Mutating an antibody Fv against a FeoA domain protein

The starting design is an antibody Fv, a pair of heavy and light variable domains, directed at a FeoA domain protein from Pseudoramibacter.

Target sequence: MWCFAAPSDAARCQIKRRSAHEKWKEEREEDMPLSLADLNTEYQIKFIRGKDEVIKHMNDLGFVLGATVKPIQKLGGNLIVQIKESRVAIDKSMADKIIV

Starting design: VH: QVQLQQSDAELVKPGASVKISCKASGYTLTSQLYHWAKQKPEQGLEWIGYIHTTLGLTKYNEKFKGKATLTADKSSSTAYMQLNSLTSEDSAVYFCKRLDLEHWGQGTTLTVSS VL: DIQMTQSPASLSVSVGETVTITCRASENIDDTLAWYQQKQGKSPQLLVYAVDNLEDGVPSRFSGSGSGTQYSLKINSLQSEDFGSYYCQHSYLMVMTFGGGTRLEIK

Computed backbone of the complex, before any changes:
Amino acid sequence: MWCFAAPSDAARCQIKRRSAHEKWKEEREEDMPLSLADLNTEYQIKFIRGKDEVIKHMNDLGFVLGATVKPIQKLGGNLIVQIKESRVAIDKSMADKIIV
Amino acid sequence: QVQLQQSDAELVKPGASVKISCKASGYTLTSQLYHWAKQKPEQGLEWIGYIHTTLGLTKYNEKFKGKATLTADKSSSTAYMQLNSLTSEDSAVYFCKRLDLEHWGQGTTLTVSS
Amino acid sequence: DIQMTQSPASLSVSVGETVTITCRASENIDDTLAWYQQKQGKSPQLLVYAVDNLEDGVPSRFSGSGSGTQYSLKINSLQSEDFGSYYCQHSYLMVMTFGGGTRLEIK
Repeated sequence: MWCFAAPSDAARCQIKRRSAHEKWKEEREEDMPLSLADLNTEYQIKFIRGKDEVIKHMNDLGFVLGATVKPIQKLGGNLIVQIKESRVAIDKSMADKIIV
Repeated sequence: QVQLQQSDAELVKPGASVKISCKASGYTLTSQLYHWAKQKPEQGLEWIGYIHTTLGLTKYNEKFKGKATLTADKSSSTAYMQLNSLTSEDSAVYFCKRLDLEHWGQGTTLTVSS
Repeated sequence: DIQMTQSPASLSVSVGETVTITCRASENIDDTLAWYQQKQGKSPQLLVYAVDNLEDGVPSRFSGSGSGTQYSLKINSLQSEDFGSYYCQHSYLMVMTFGGGTRLEIK
């Protein structure tokens, strides 16, 4: 039986489903690329998409998980972002990879 | 409106060094990423590298490693590029650019002549 | 370093013709491709960013396309003010690497 090996496997089925509430919250949270974020609004970085070299590059510039970022302005295909005490211009492709 | 002001044209002899400046005028945050590019007369643009003034991060086009050295003074919002061991191949206009500014620096003409 | 191969190196065309300029990257540049126009004695001016987005004020006769390693700039119905040099530029990992350029001359 499905959870059987099986009624005792009901506990395992529930364990697999114990995070269902957490999955629901995670699936309901809207992940938004920084490129679509509102200007002059603070966000926290949830994660960064990309190959390891891309992620390392962004981390070197201060874009790390949990960091606070504020989009300031768009100019010439770049998003000017305030991070800590500095501003960095990143292109749309890079901004698309930063999830807030 | 912030603008980039580059140092004046230079006429120098082969073997010398030169230091070109790029200063942001007006109010601005001092921590920015300055790019440098080279353009020989009637030729294409070549990217030299960048420097982030606060983080001290640099990246160079491999062709310019050893030729160019990028530095900055964050307190004055000024980026510098030093060119060493000059030859006639270094004669060009050199531009600085910040991607948060619409306009490039006005360019600095370097003439290396014996 | 990722190389950009731009072609053709030069073109001589008449007003009203359609022009296509191409760039090939030696590796995938993740659509970090821009196009610049440069008039003689002037600094470069941005035309297109992120492959196919026109900079404000750029005429709609300009269009960009491509992905991965292959990109194009198309100019429909060429105007006399369109002569000059054109450059592709990639910014993958925040570099500013240019193609070799295309000199566009009006017949």

Residues are numbered sequentially along each chain, not by an antibody scheme. All structures and changes in binding described here are computed, not measured.

The Fv sits across target strands and helices. On the strands, heavy L29 and S31 meet target S86 and R87, while heavy L99 and D100 cover target N78, I80 and A89. On the helices, heavy L57 rests on target D60 and L61, light L93 and M94 lie around target H57, and light D30 forms a salt bridge with target K97. At the loops, light S91 hydrogen-bonds to target D91, and light L46 and Y49 lie against target G76. Each variant is compared with its parent, the best design up to that point.

1. Heavy L29V with heavy L57I is predicted to bind better and becomes the parent. Valine keeps the CDR-H1 contact with target R87, and isoleucine keeps the CDR-H2 contact with target D60 and L61. Elsewhere, heavy L33 reaches target V88 and heavy Y50 hydrogen-bonds to target H57, although light D30 loses its salt bridge and light S91 its hydrogen bond. The beta-branched side chains may seat the heavy loops differently, but neither can be credited alone.

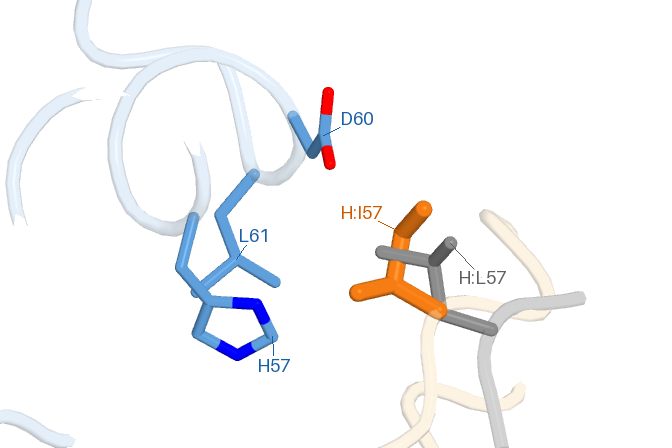
Heavy L57I beside target H57, D60 and L61, with the old side chain gray, the new one orange and target residues blue. The close-ups each come from a single predicted structure, whose polar contacts are dashed; the text goes by what most predictions agree on, which may be fewer bonds.

2. Light Y92E, in CDR-L3, is favored by the calculation and is carried forward. Where tyrosine leans on target S93, glutamate makes a hydrogen bond. Light S91 also regains its bond to target D91 and light T32 meets target K92, while heavy Q32 and H52 let go of target R87. A flexible polar side chain may suit this polar end of the helix better than a ring.

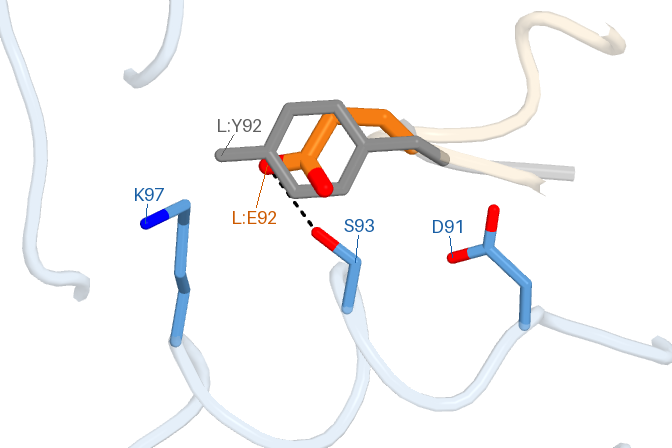
Light Y92E with target D91, S93 and K97.

3. Heavy L55F is predicted to bind worse, so the parent stays. Both side chains touch target L61 from CDR-H2, and the larger one gains no new partner. Light E92 loses its bond to target S93, suggesting that the rigid ring slightly disturbs the fit elsewhere.

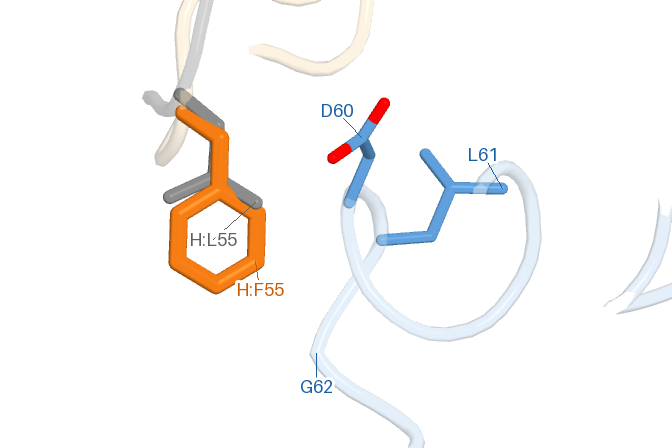
Heavy L55F near target D60, L61 and G62.

4. Light T32D leaves predicted binding about the same and is not kept. Threonine in CDR-L1 rests against target K92, whereas aspartate only grazes K92 and S93. An acid near a lysine looks attractive, but no salt bridge forms.

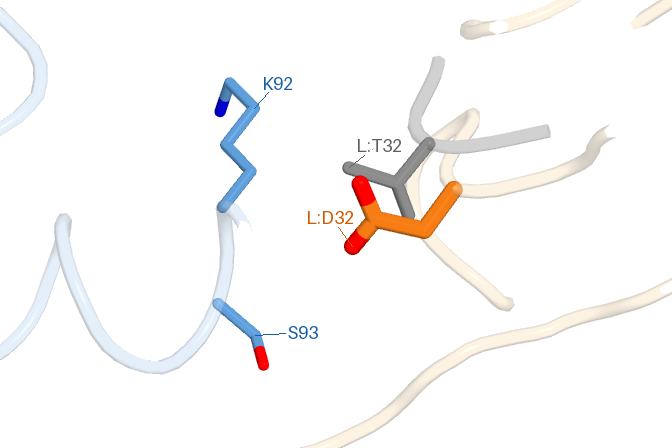
Light T32D beside target K92 and S93.

5. Light L93E also makes little difference to the calculation, and the parent stands. Glutamate keeps leucine's packing against target V54, M94 and K97 and its backbone hydrogen bonds to target D91 and S93. It adds a salt bridge with target K97, whose benefit may be offset by the cost of stripping water from a charge beside nonpolar residues.

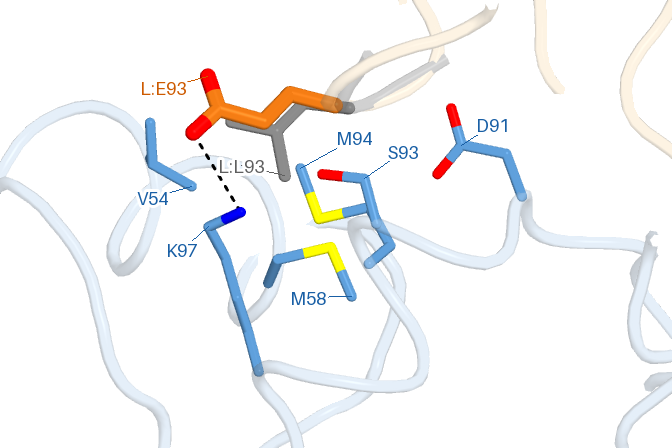
Light L93E among target V54, M58, D91, S93, M94 and K97.

6. Heavy H52E with light E92Y is predicted to bind far worse and is discarded. Histidine in CDR-H2 lies against target L61, but glutamate merely brushes target S86. The restored tyrosine trades the bond to target S93 for contact with V54, and the whole Fv shifts. Reversing a favored mutation probably contributes, as may placing a charge near a leucine.

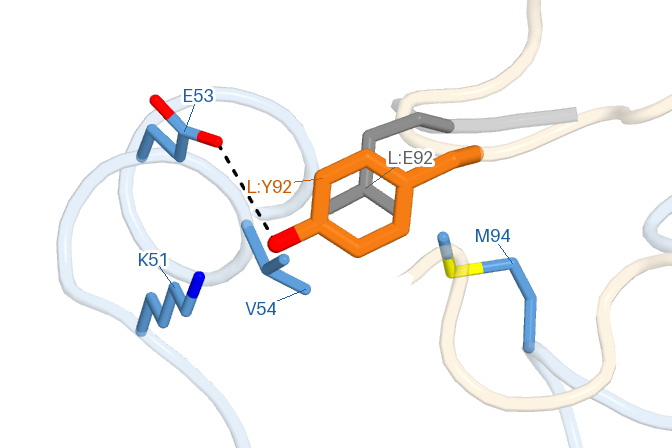
Light E92Y with target K51, E53, V54 and M94, the parent overlaid on the new pose.

7. Heavy T30S, heavy S31R and light T32S are disfavored together and are not retained. Shortening the threonines removes the heavy one's contact with target R87 and loosens the light one's contact with target K92. The arginine reaches target S86, where serine only skirts R87 and V88. The lost packing seems to outweigh the gains, which include a salt bridge from light E92 to target K97.

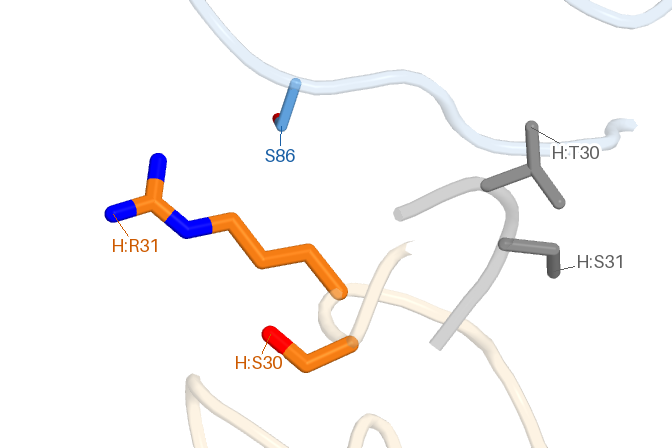
Heavy S31R and T30S near target S86, the parent overlaid on the new pose.

8. The calculation disfavors heavy T30Y with heavy H52Y, leaving the parent in place. Heavy Y30 keeps the contact with target R87, and heavy Y52 extends from target L61 to V88. Light E92 loses its bond to target S93, but the contacts do not clearly explain the decline.

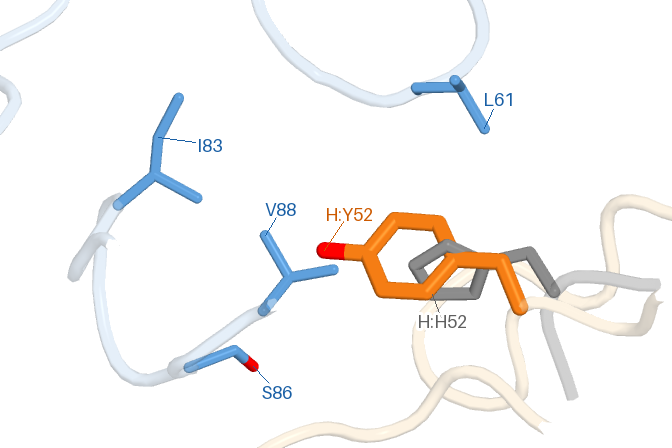
Heavy H52Y among target L61, I83, S86 and V88.

9. Heavy L99N with heavy D100G, both in CDR-H3, is predicted to bind far worse and is dropped. Asparagine gives up leucine's packing on target N78 for contact with A89 and a hydrogen bond to its backbone. Glycine abandons target I80. The new bond apparently cannot repay the lost packing, and glycine may also make the loop too flexible.

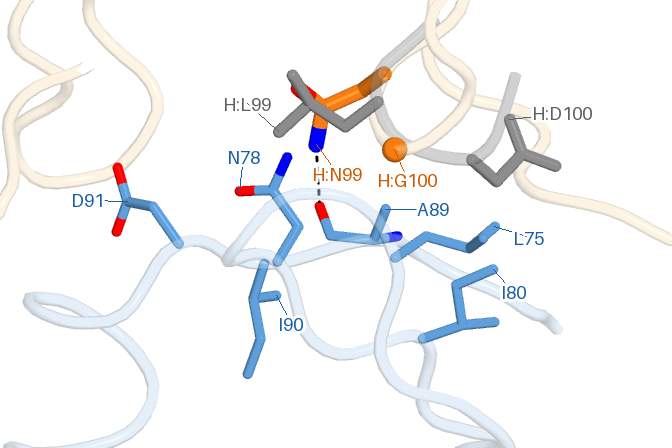
Heavy L99N and D100G with target L75, N78, I80, A89, I90 and D91.

10. Heavy T30E with heavy H52Y is disfavored, and the parent is unchanged. Glutamate loosens threonine's contact with target R87 and forms no salt bridge. Tyrosine again spans target L61 and V88, while heavy L55 loses target L61. The shared H52Y may be crowding this patch, although it is not tested alone.

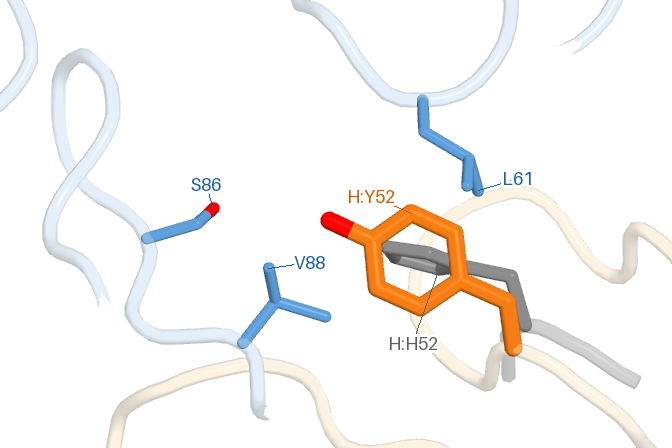
Heavy H52Y beside target L61, S86 and V88.

11. Heavy L33N, L101I and E102H together are predicted to bind better, giving a new parent. In CDR-H1, leucine barely reaches the target, whereas asparagine packs against target A89 and hydrogen-bonds to its backbone. The new CDR-H3 residues only brush target L75. Heavy H52 regains a bond to the target R87 backbone and heavy K59 meets target H57, though light E92 loses its bond to target S93. Satisfying the strand's backbone is a plausible source of the gain, but L33N is not isolated.

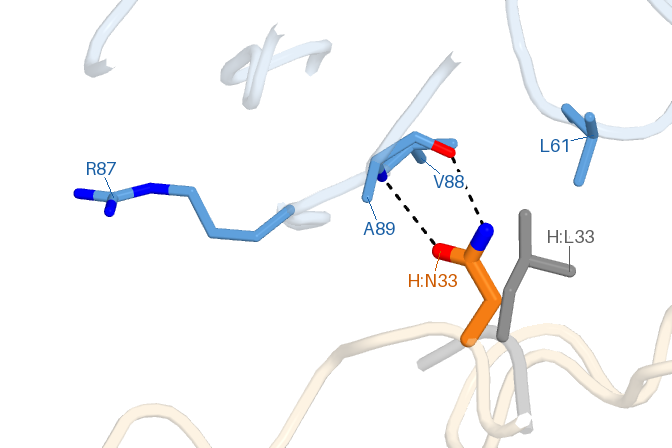
Heavy L33N with target L61, R87, V88 and A89.

12. Heavy L55F with light Y49M and S91E is strongly disfavored and is set aside. In the parent, these positions touch target L61, the G76–G77 loop and D91, respectively. The variant has no reliable modelled placement, so its contacts cannot be read. Repulsion between the new glutamate and target D91 is one candidate cause, and L55F is already disfavored alone.

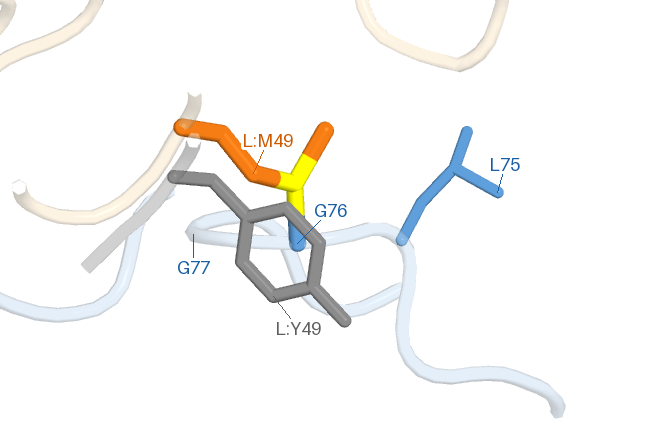
Light Y49M near target L75, G76 and G77.

13. Predicted binding is far worse with heavy Y50R, H52L and I57V, so the parent remains. Arginine preserves the hydrogen bond to target H57. Leucine moves from target V88 to L61 and cannot replace histidine's bond to the R87 backbone, while the shorter valine keeps target D60 but loses L61. Heavy N33 also releases target A89, so a weakened hold on the strand is a likely explanation.

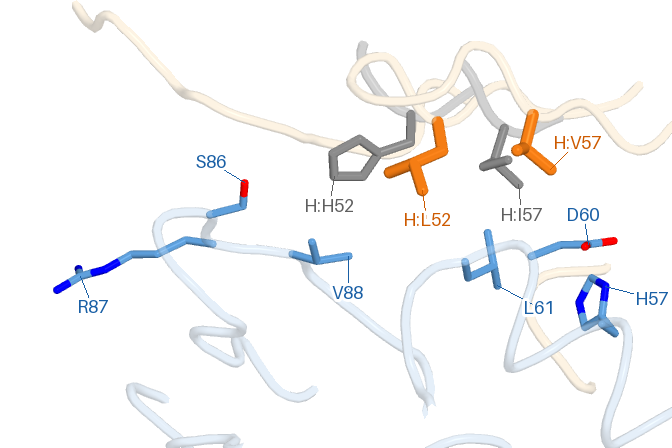
Heavy H52L and I57V with target H57, D60, L61, S86, R87 and V88.

14. Heavy I57W alone is strongly disfavored and is not kept. Tryptophan packs against target H57 and hydrogen-bonds to D60, but gives up isoleucine's contact with L61. Heavy N33 loses its packing on target A89, and heavy H52 its bond to target R87. The ring appears too bulky to let its neighbors stay seated.

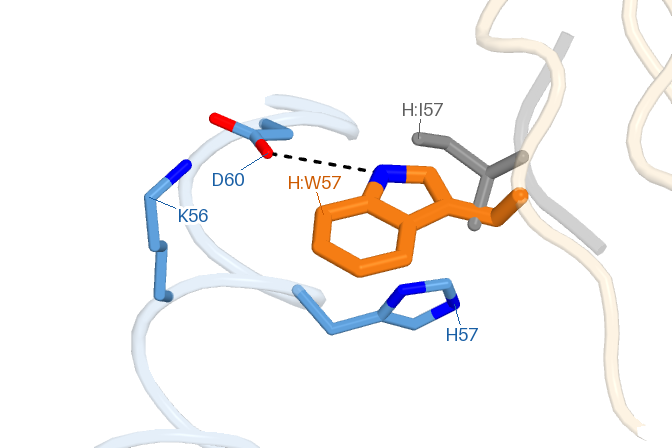
Heavy I57W beside target K56, H57 and D60, the parent overlaid on the new pose.

15. Light Y49F with light S91T is predicted to bind far worse, and the parent is retained. Phenylalanine, in the framework, still covers target G76 and G77. Threonine touches target D91 but loses serine's hydrogen bond, perhaps because its methyl group misdirects the hydroxyl. The missing tyrosine hydroxyl could matter too.

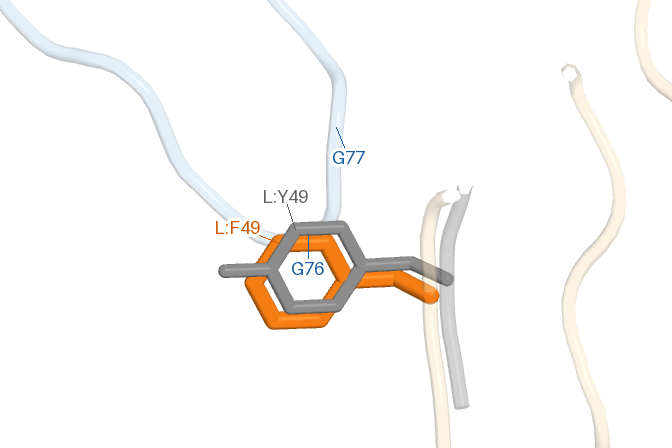
Light Y49F against target G76 and G77.

16. The calculation strongly disfavors light S91D, which is also discarded. Serine donates a hydrogen bond to target D91, whereas aspartate would set one negative charge against another. No dependable pose emerges, so repulsion is an inference, but it agrees with the variant containing S91E.

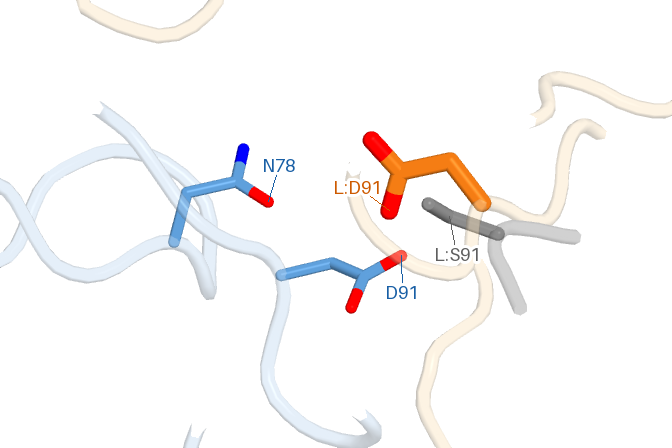
Light S91D with target N78 and D91, the variant overlaid on the parent's pose.

17. Heavy T58Y with light E92Q leaves predicted binding essentially level, so the parent stays. Threonine and tyrosine alike only graze target H57. Light E92 barely reaches target D91 and S93 in this parent, while glutamine makes a backbone hydrogen bond to D91. The negative charge seems dispensable here.

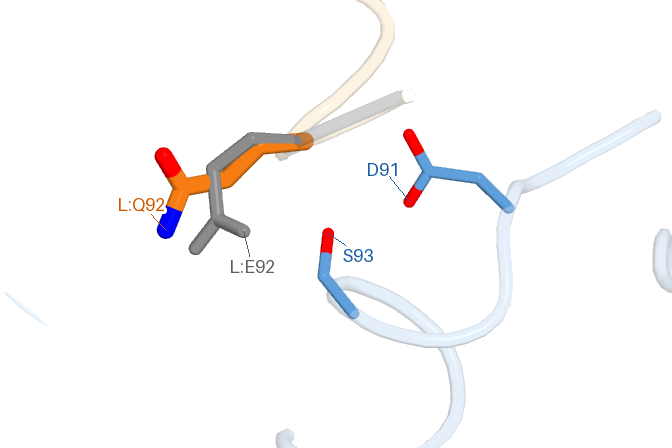
Light E92Q beside target D91 and S93.

The best design overall is variant 11, carrying heavy L29V, L33N, L57I, L101I and E102H with light Y92E. It is predicted to bind far better than the starting design, and its interface is modelled with confidence.

Final design: VH: QVQLQQSDAELVKPGASVKISCKASGYTVTSQNYHWAKQKPEQGLEWIGYIHTTLGITKYNEKFKGKATLTADKSSSTAYMQLNSLTSEDSAVYFCKRLDIHHWGQGTTLTVSS VL: DIQMTQSPASLSVSVGETVTITCRASENIDDTLAWYQQKQGKSPQLLVYAVDNLEDGVPSRFSGSGSGTQYSLKINSLQSEDFGSYYCQHSELMVMTFGGGTRLEIK

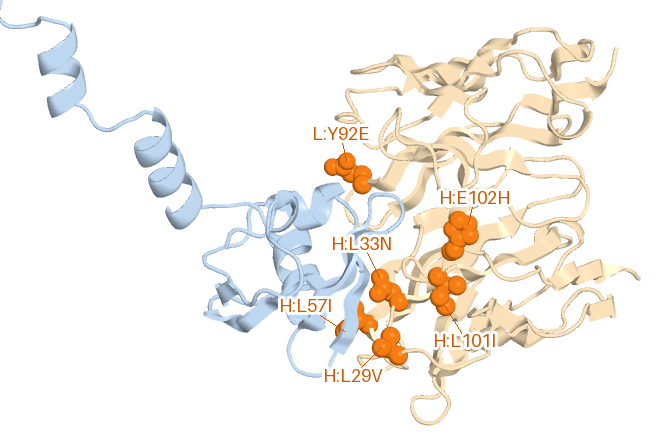
The final complex, with the target pale blue, the binder pale orange and side chains that differ from the start as orange spheres.

The predictions favor a binder that hydrogen-bonds to the target backbone at R87 and A89, here through heavy S31, Q32, N33 and H52. They favor medium-sized aliphatic side chains against target L61, as at heavy 55 and 57, and retained packing from heavy L99 and D100 over target N78, A89 and I80. Target D91 is best served by a small hydrogen-bond donor, serine at light 91, supported by the backbone of light 93 and 94. Light Y49 covers the target's glycine loop, and light 92 appears to accept a flexible polar residue, charged or neutral.

The calculation argues against larger rings at heavy 55 and 57, acids at light 91, and combinations that give up the backbone bonds or the CDR-H3 packing. Acids at light 32 or 93, near the target's lysines, bring no clear predicted gain, even when a salt bridge forms.